Engineer: The target is phosphonopyruvate decarboxylase from Pseudomonadota.

Target sequence: MTAPVPLPVPAPVTWPDALYDTLKQVGIDQIGHVPDAGHARLIDRCEHDPGIALTGLTSEEEGVGLAAGAWLGGQRAALLMQSSGLGNCINAIASLAEAGQFPLLMIITMRGEWGEFNPWQVPLGRAARDVLLAVDCRVLDVHRPDEVADTTLAAARLAFDSSQRVAVLLTQRLIGTKAFR

Starting minibinder: HRRARKQRVEIRDKKTGKVETVIIDPLKHKGEAVTLDGAPVEINDGVVLDFGADDNTFTLTFNKKYTLTITIL

A model of the two together, with the target as the first chain:
């Protein structure tokens, strides 16, 4: 009784569907995620897509390895994570992906901006951008649903056509202003 | 400002122990698959990333088929 998506949605009504459609458009073959990532809708779409290999990771650092391995295996991977997971992969980004010039596409849901009660987490959103820039990542923000497709497309082109490390930041303005189902 | 470092990729088939090594120039590599015995390597499940004894070596272990050891040169 699984119902595949029989047709493209004529107009994406939610940003996760626009993201999924764009990742398919740019030829993403593999998705790596830590199970607690805030990408539930996208992960559900990928689970039902035989053209995408979905890998649950024990840490975001392994995701950087997955992306490098996918590239060496002739495939394109994207990593899904929350901003809190960036600290778990800084070393792999710098020491493997940057040093080896591997493409890397990260789709990061930002946290610590609204409703965060851990004071350690409140400055993380700003620190996340600073850390990404310090390890020579390209950083592209998404604030509105209508920006998702173009920004993700641009990010994928930077990553895979120009061998860059690219982070697409799904900001609190996007995530917190729209009911994510 | 940064140097495009080549990488040595050692591909090991976990079942047979067969090993092949390729040097990848990231300025020239366009995403084609590395090969073992002339067949493209499929890398699509379960990964463990280990850092090697030195700072420039990384081992990617895939559950069922391959170990890739990447040395940044």
């Amino acid at each position: 009784m699984t119902a595949p998506v029989p047709l493209p949605v004529p107009a994406p009504v939610t940003w996760p569907d626009a993201l999924y459609d764009t990742l398919k458009q740019v030829g993403i073959d593999q998705i790596g995620h830590v199970p607690d990532a805030g990408h539930a809708r996208l992960i559900d779409r990928c689970e039902h897509d035989p053209g995408i290999a979905l890998t649950g990771l024990t840490s975001e650092e392994e995701g950087v390895g997955l992306a490098a391995g996918a590239w060496l295996g002739g495939q394109r991977a994207a990593l899904l994570m929350q901003s809190s997971g960036l600290g778990n992969c800084i070393n792999a980004i710098a020491s493997l992906a940057e040093a080896g010039q591997f493409p890397l596409l990260m789709i990061i849901t930002m946290r610590g901006e609204w409703g965060e009660f851990n004071p350690w987490q409140v400055p993380l959103g700003r620190a996340a951008r600073d850390v990404l820039l310090a390890v020579d990542c390209r950083v592209l923000d998404v604030h509105r649903p209508d920006e998702v497709a173009d920004t993700t497309l641009a990010a994928a082109r930077l990553a895979f056509d120009s061998s860059q490390r690219v982070a697409v930041l799904l900001t609190q303005r996007l995530i917190g202003t729209k009911a994510f189902r | 400002h940064r140097r495009a470092r080549k990488q040595r990729v050692e591909i090991r088939d976990k079942k047979t122990g067969k090993v092949e090594t390729v040097i990848i120039d990231p300025l020239k590599h366009k995403g084609e698959a590395v090969t073992l015995d002339g067949a493209p390597v499929e890398i699509n499940d379960g990964v463990v990333l280990d850092f090697g004894a030195d700072d420039n070596t990384f081992t990617l272990t895939f559950n069922k088929k391959y170990t890739l050891t990447i040395t940044i040169l």

Analyst: Every structure and outcome discussed here is a model's prediction, and none is a measurement.

Engineer: The first round makes two replacements in the binder, R3K/I43L. How does it fare?

Analyst: It is predicted to improve binding and becomes the incumbent. Loop position 3 has no lasting contact as either arginine or lysine. L43 keeps isoleucine's backbone hydrogen bond to the target's Q30 and its contact with G69, but leaves G73. Meanwhile, the binder's D45 gains a backbone hydrogen bond to the target's T55, and binder F62 reaches target L66. Leucine may let this loop settle better, though neither replacement is tested alone.

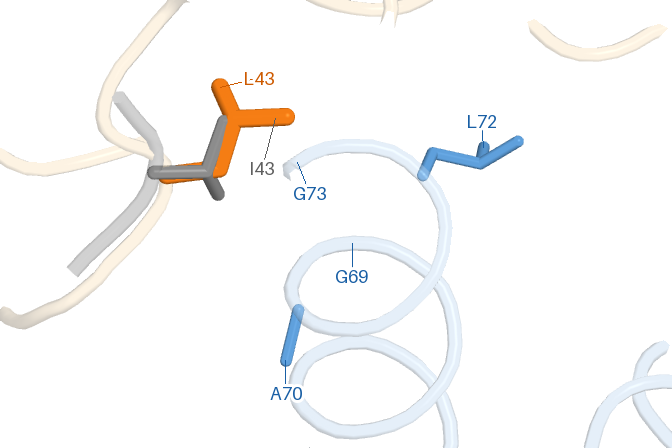
I43L beside the target's G69, A70, L72 and G73, with the old side chain gray, the new one orange and target residues blue. Each close-up shows one of several predicted models, with close polar atoms joined by dashes; some don't hold up in repeat predictions, and the text doesn't count them.

Engineer: What about L49H/F51H, in the binder's third strand?

Analyst: That pair is computed to be unfavorable. Both original side chains rest against the target's E61. H49 touches E61 and E62, and H51 hydrogen-bonds to E61, but binder D45 loses its bond to target T55. The new polar contact may not repay the cost of taking two histidines out of water.

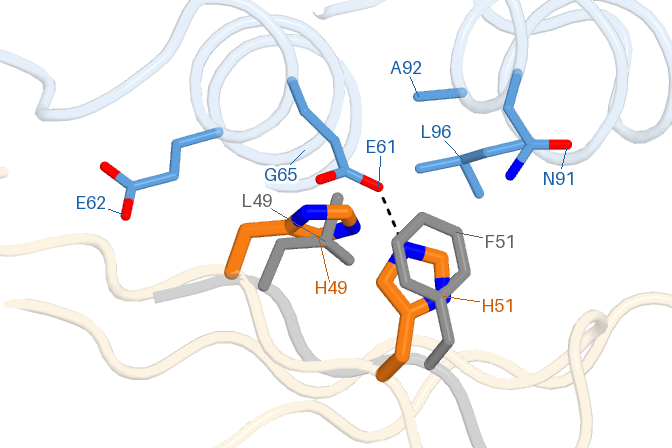
L49H/F51H with the target's E61, E62, G65, N91, A92 and L96.

Engineer: And R2M/N44Y, both in loops?

Analyst: They are predicted to impair binding. Methionine still touches the target's E98 but cannot form arginine's salt bridge. Tyrosine only grazes the target's A53, where asparagine sat snugly, and the neighboring L43 and D45 lose their backbone bonds to the target. Either the lost charge or the unsettled loop could be responsible.

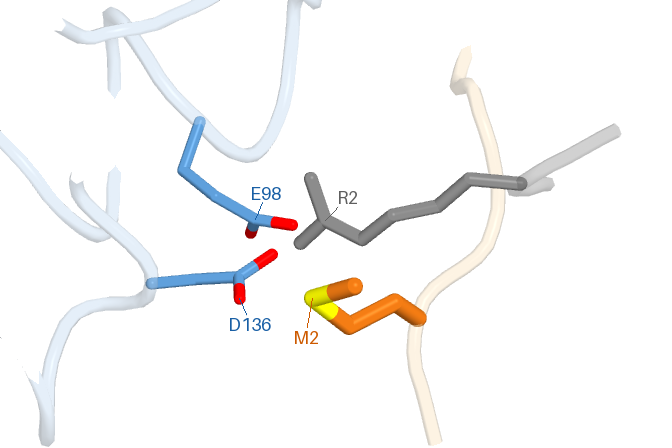
R2M near the target's E98 and D136, with the old binder overlaid on the new pose.

Engineer: What happens with A33G/D45T?

Analyst: The result is computed to be unfavorable. The binder's A33 lies against the target's G73, whereas glycine, lacking the methyl group, only skims L72, G73 and G74. Threonine at 45 loses the backbone bond to the target's T55. Both loops make less contact, so I can't apportion the blame.

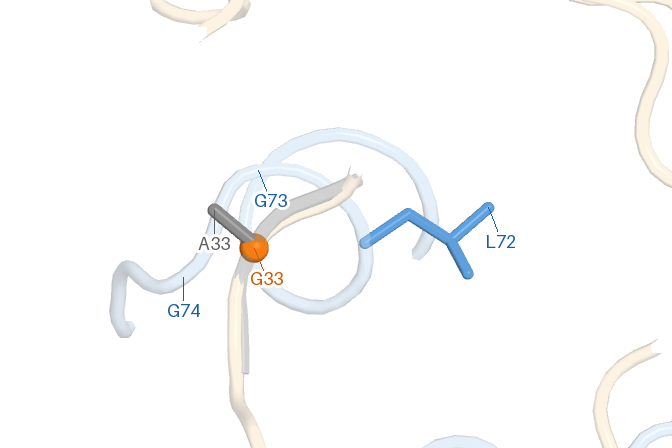
A33G beside the target's L72, G73 and G74.

Engineer: Suppose position 45 changes alone, as D45I?

Analyst: That is predicted to impair binding. Isoleucine forms no lasting contact, the bond to the target's T55 disappears, and binder V47 leaves target E62. Since that bond comes from the backbone, I infer that a bulky, branched side chain disturbs the shape of the loop.

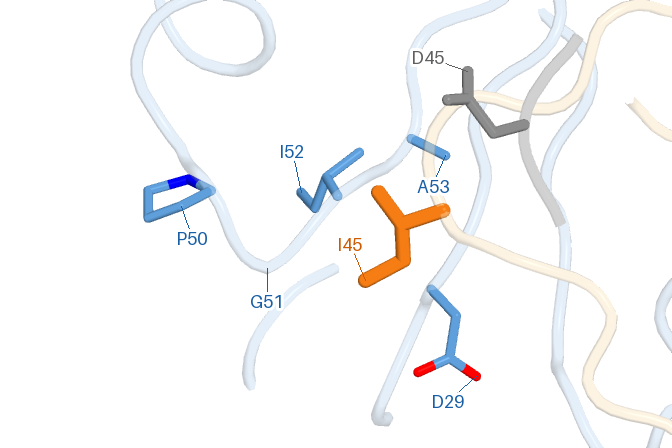
D45I with the target's D29, P50, G51, I52 and A53, the old binder superimposed on the new pose.

Engineer: How does V34I/F62I compare with the incumbent?

Analyst: It is computed to be unfavorable. In its loop, I34 keeps valine's backbone hydrogen bond and nonpolar contact with the target's L72. In the fourth strand, F62 covers the target's L66 and G69, and isoleucine holds on to neither. Glycine leaves an open patch on a helix that a broad ring can cover, so losing the ring is the likelier cause.

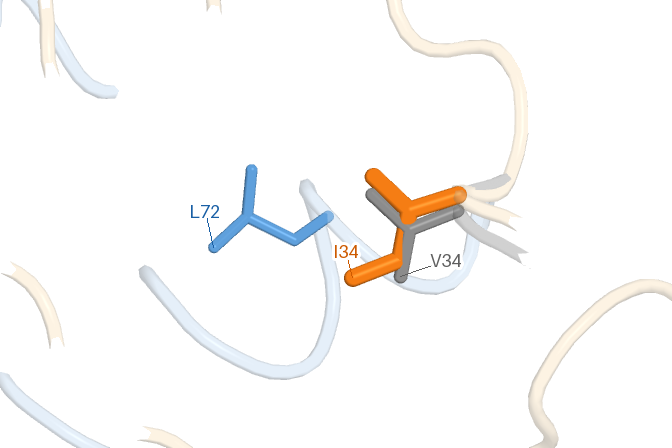
V34I next to the target's L72.

Engineer: Next is L43E/D45L.

Analyst: Together they are predicted to impair binding. Glutamate touches the target's Q30 and Q75 but gives up leucine's backbone bond to Q30 and its contact with G69. L45 leans on the target's A53 and loses the T55 bond. A charge probably suits the G69 patch poorly, though extra bulk at 45 may also contribute.

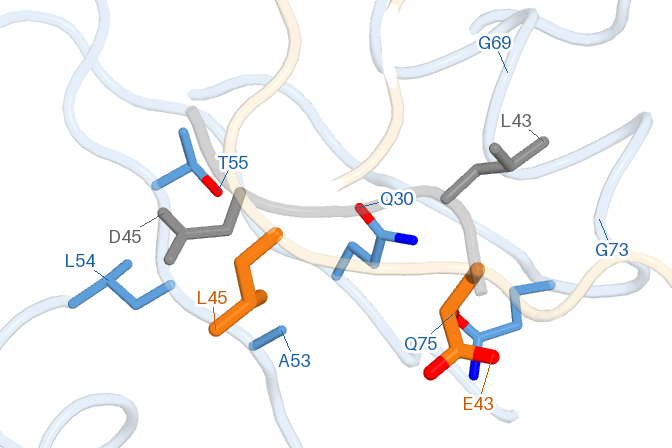
L43E/D45L among the target's Q30, A53, L54, T55, G69, G73 and Q75.

Engineer: What does G46S/F51A do?

Analyst: It is computed to be about neutral, so the incumbent stays. Loop position 46 only brushes the target's T55 as glycine or serine. A51 loses phenylalanine's contact with the target's E61, while binder I70 picks up target L96. The ring at 51 looks dispensable, unless other changes mask its loss.

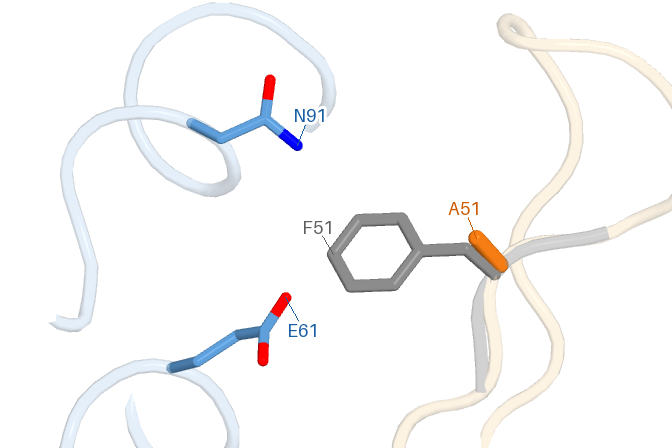
F51A near the target's E61 and N91.

Engineer: And V9L/F62H?

Analyst: This round is predicted to impair binding. In the first strand, L9 meets the target's L72 just as valine does. H62 loses contact with the target's L66 and G69, and the bond from binder D45 to target T55 goes too. Histidine is aromatic but smaller and more polar than phenylalanine, which suggests that a ring alone is not enough.

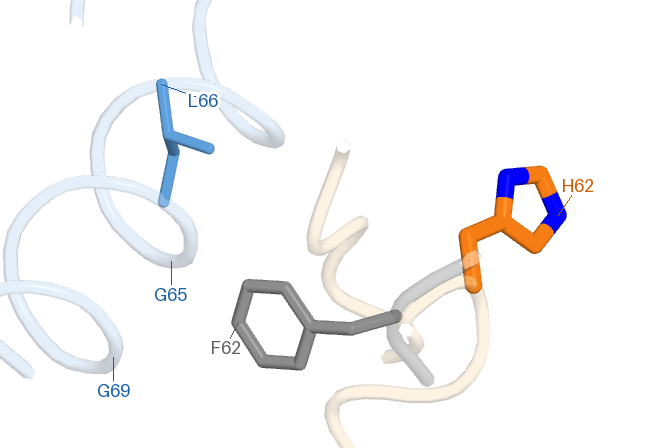
F62H with the target's G65, L66 and G69.

Engineer: What about V34I by itself?

Analyst: It is predicted to improve binding and joins the incumbent. The backbone bond and side-chain contact with the target's L72 remain, while binder Q7 loses some contact with target G100. An extra carbon may fit more closely against L72, but the contacts don't show why it helps. The result points to F62I as the liability in the earlier pair.

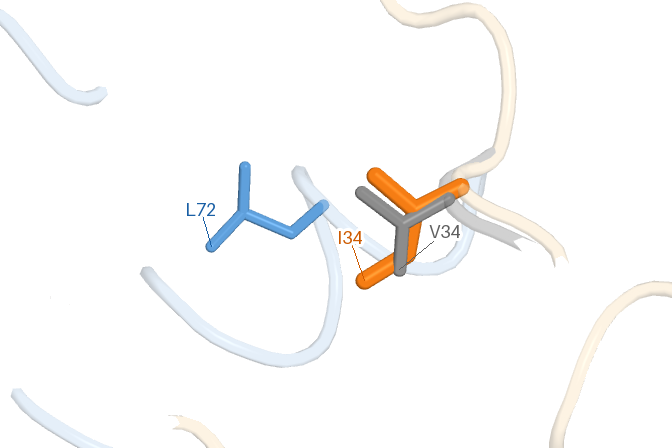
V34I alongside the target's L72.

Engineer: How does the loop replacement H29Y fare?

Analyst: It is computed to be unfavorable. Histidine rests against the target's W71 and hydrogen-bonds to it. Tyrosine still touches W71 but trades that bond for one to the backbone of the target's L72, which it also contacts. The W71 bond may be worth more in this design, though the contacts alone don't settle that.

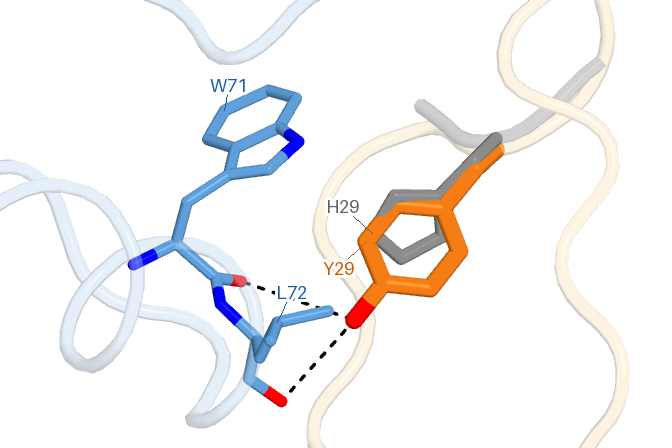
H29Y beside the target's W71 and L72.

Engineer: Then L43I/F62Q?

Analyst: That is predicted to impair binding severely. The variant has no reliable placement on the target, so its contacts can't be read. In the incumbent, both residues cover the target's G69, and F62 also covers L66. Isoleucine at 43 is compatible with the starting pose, so I mainly suspect polar glutamine on this nonpolar patch.

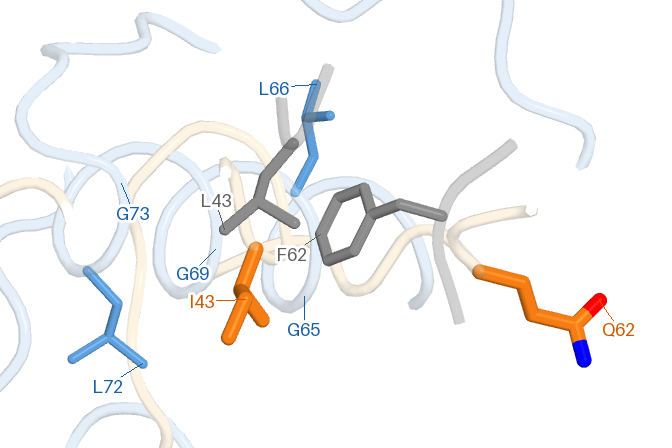
L43I/F62Q overlaid on the earlier design's pose, with the target's G65, L66, G69, L72 and G73.

Engineer: What comes of Q7L/D45G?

Analyst: The pair is computed to be favorable, and both replacements enter the incumbent. In the first strand, leucine gives up glutamine's hydrogen bond to the backbone of the target's G100 and nestles against G100 and F102, a plausible nonpolar match. By now D45 only grazes the target, so glycine has little contact to lose and may ease the turn. The binder's K3 also gains salt bridges to the target's E98 and D136, and binder A4 gains a backbone bond to target A99. Neither replacement can claim the credit alone.

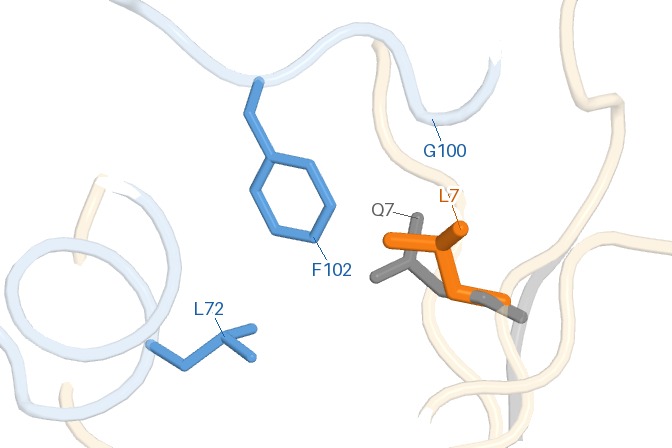
Q7L near the target's L72, G100 and F102.

Engineer: And L60Q/I70M, in the fourth and fifth strands?

Analyst: They are predicted to impair binding. Q60 stays against the target's G65 and adds hydrogen bonds to the backbone of E62 and L66. M70 keeps the target's F102 but exchanges L72 for L96. The binder's K3 salt bridges and A4 backbone bond vanish. Those losses, or burying a polar amide against an already hydrogen-bonded helix, may outweigh the gains.

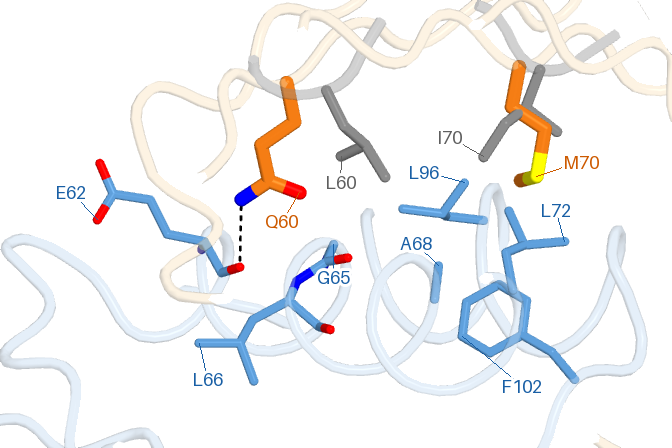
L60Q/I70M with the target's E62, G65, L66, A68, L72, L96 and F102.

Engineer: What is the effect of G46N/D55L?

Analyst: Predicted binding is essentially unchanged, and the incumbent stands. N46 only skims the target's T55 and G56, much as glycine skims T55. The binder's loop position 55 stays clear of the target with either side chain. Both seem peripheral, although binder F51 gains a contact with target N91.

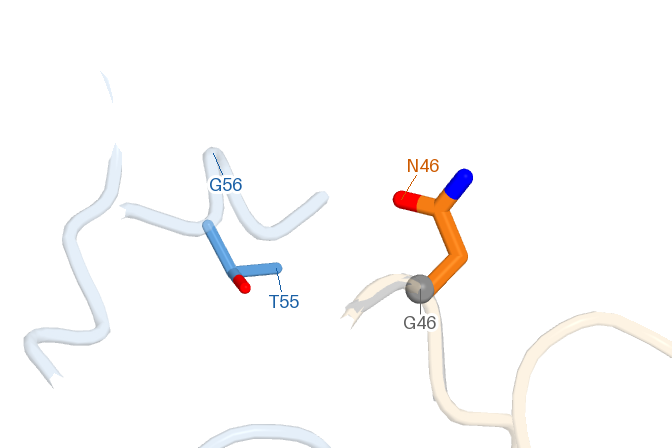
G46N beside the target's T55 and G56.

Engineer: How about A33P/I72L?

Analyst: It is computed to make little difference and isn't kept. Proline retains alanine's contact with the target's G73 and adds G74. In the fifth strand, leucine at 72 covers the target's A99 and G100 as isoleucine does. Binder K3 loses its bridge to target D136, but both sites appear to accept these nonpolar alternatives.

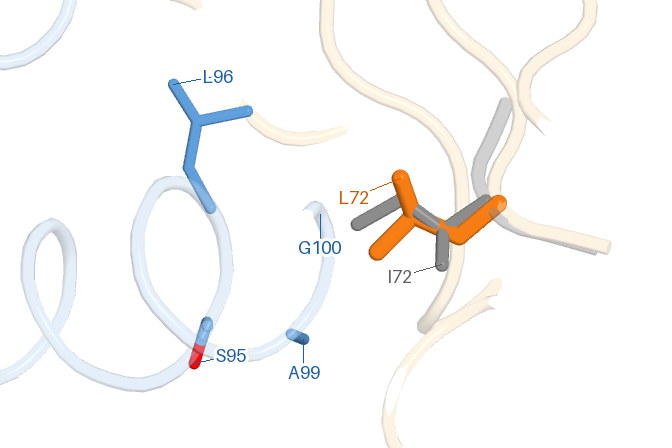
I72L with the target's S95, L96, A99 and G100.

Engineer: And H1M, at the binder's N-terminus?

Analyst: That is computed to be roughly neutral, so histidine stays. H1 touches and hydrogen-bonds to the target's E98, while methionine lies against A94 instead. The two contacts may be of similar value, or a chain end may simply contribute little.

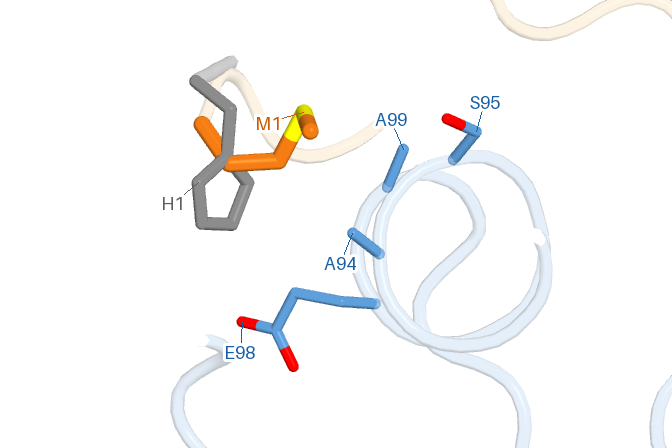
H1M near the target's A94, S95, E98 and A99.

Engineer: What about combining H29Y/I72L?

Analyst: Predicted binding stays about level, leaving the incumbent in place. Y29 again swaps its hydrogen bond from the target's W71 to the L72 backbone, and the binder's new leucine keeps the contacts with target A99 and G100. The earlier penalty for H29Y doesn't appear, but both the incumbent and the accompanying replacement differ, so I can't say that I72L rescues it.

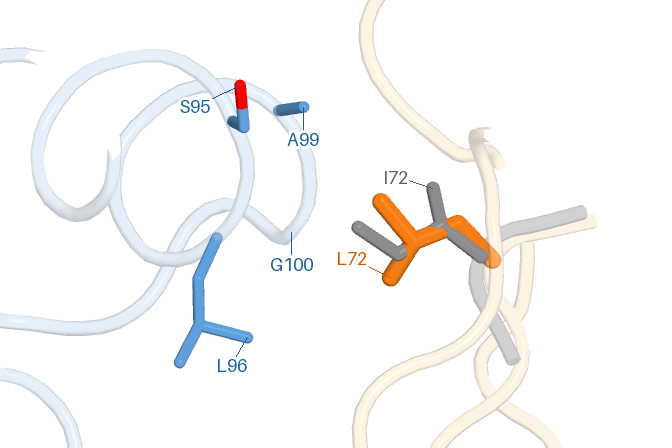
I72L against the target's S95, L96, A99 and G100.

Engineer: Which design is best overall?

Analyst: The one carrying R3K/Q7L/V34I/I43L/D45G. It is predicted to improve binding greatly over the start, with a confidently modelled interface.

Final sequence: HRKARKLRVEIRDKKTGKVETVIIDPLKHKGEAITLDGAPVELNGGVVLDFGADDNTFTLTFNKKYTLTITIL

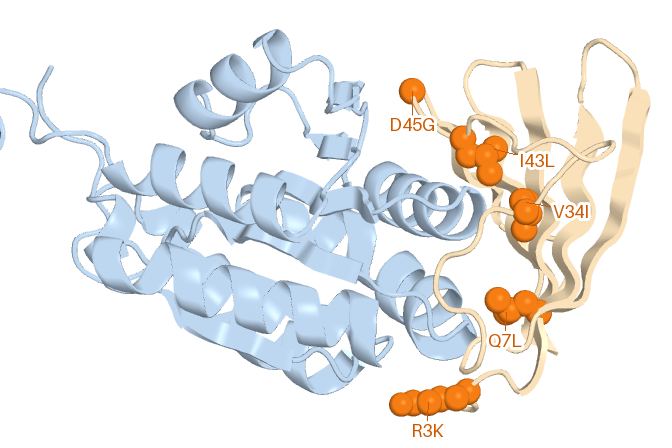
The whole final complex, with the target pale blue, the binder pale orange and side chains that differ from the start as orange spheres.

Engineer: So what does this target want from a binder?

Analyst: The predictions favor nonpolar coverage of the target's helix from G65 to G73. That means phenylalanine at binder position 62 over L66 and G69, leucine at 43 and 60, and isoleucine at 34 against L72, with backbone bonds from 34 and 43 to the target's L72 and Q30. Only V34I is shown to help on its own.

Around the target's A99, G100 and F102, they favor aliphatic side chains at binder positions 7, 70 and 72. A positive N-terminal segment suits the target's E98 and D136, although binder K3 also lies near the like-charged target R165. Histidine at 29 is the safer partner for the target's W71, while binder positions 1, 46, 51 and 55 look tolerant.

They disfavor replacing F62, putting bulky or branched side chains at 45, and, less certainly, introducing polar groups at 43, 49 or 60. On this surface, a new hydrogen bond is no assurance of better predicted binding.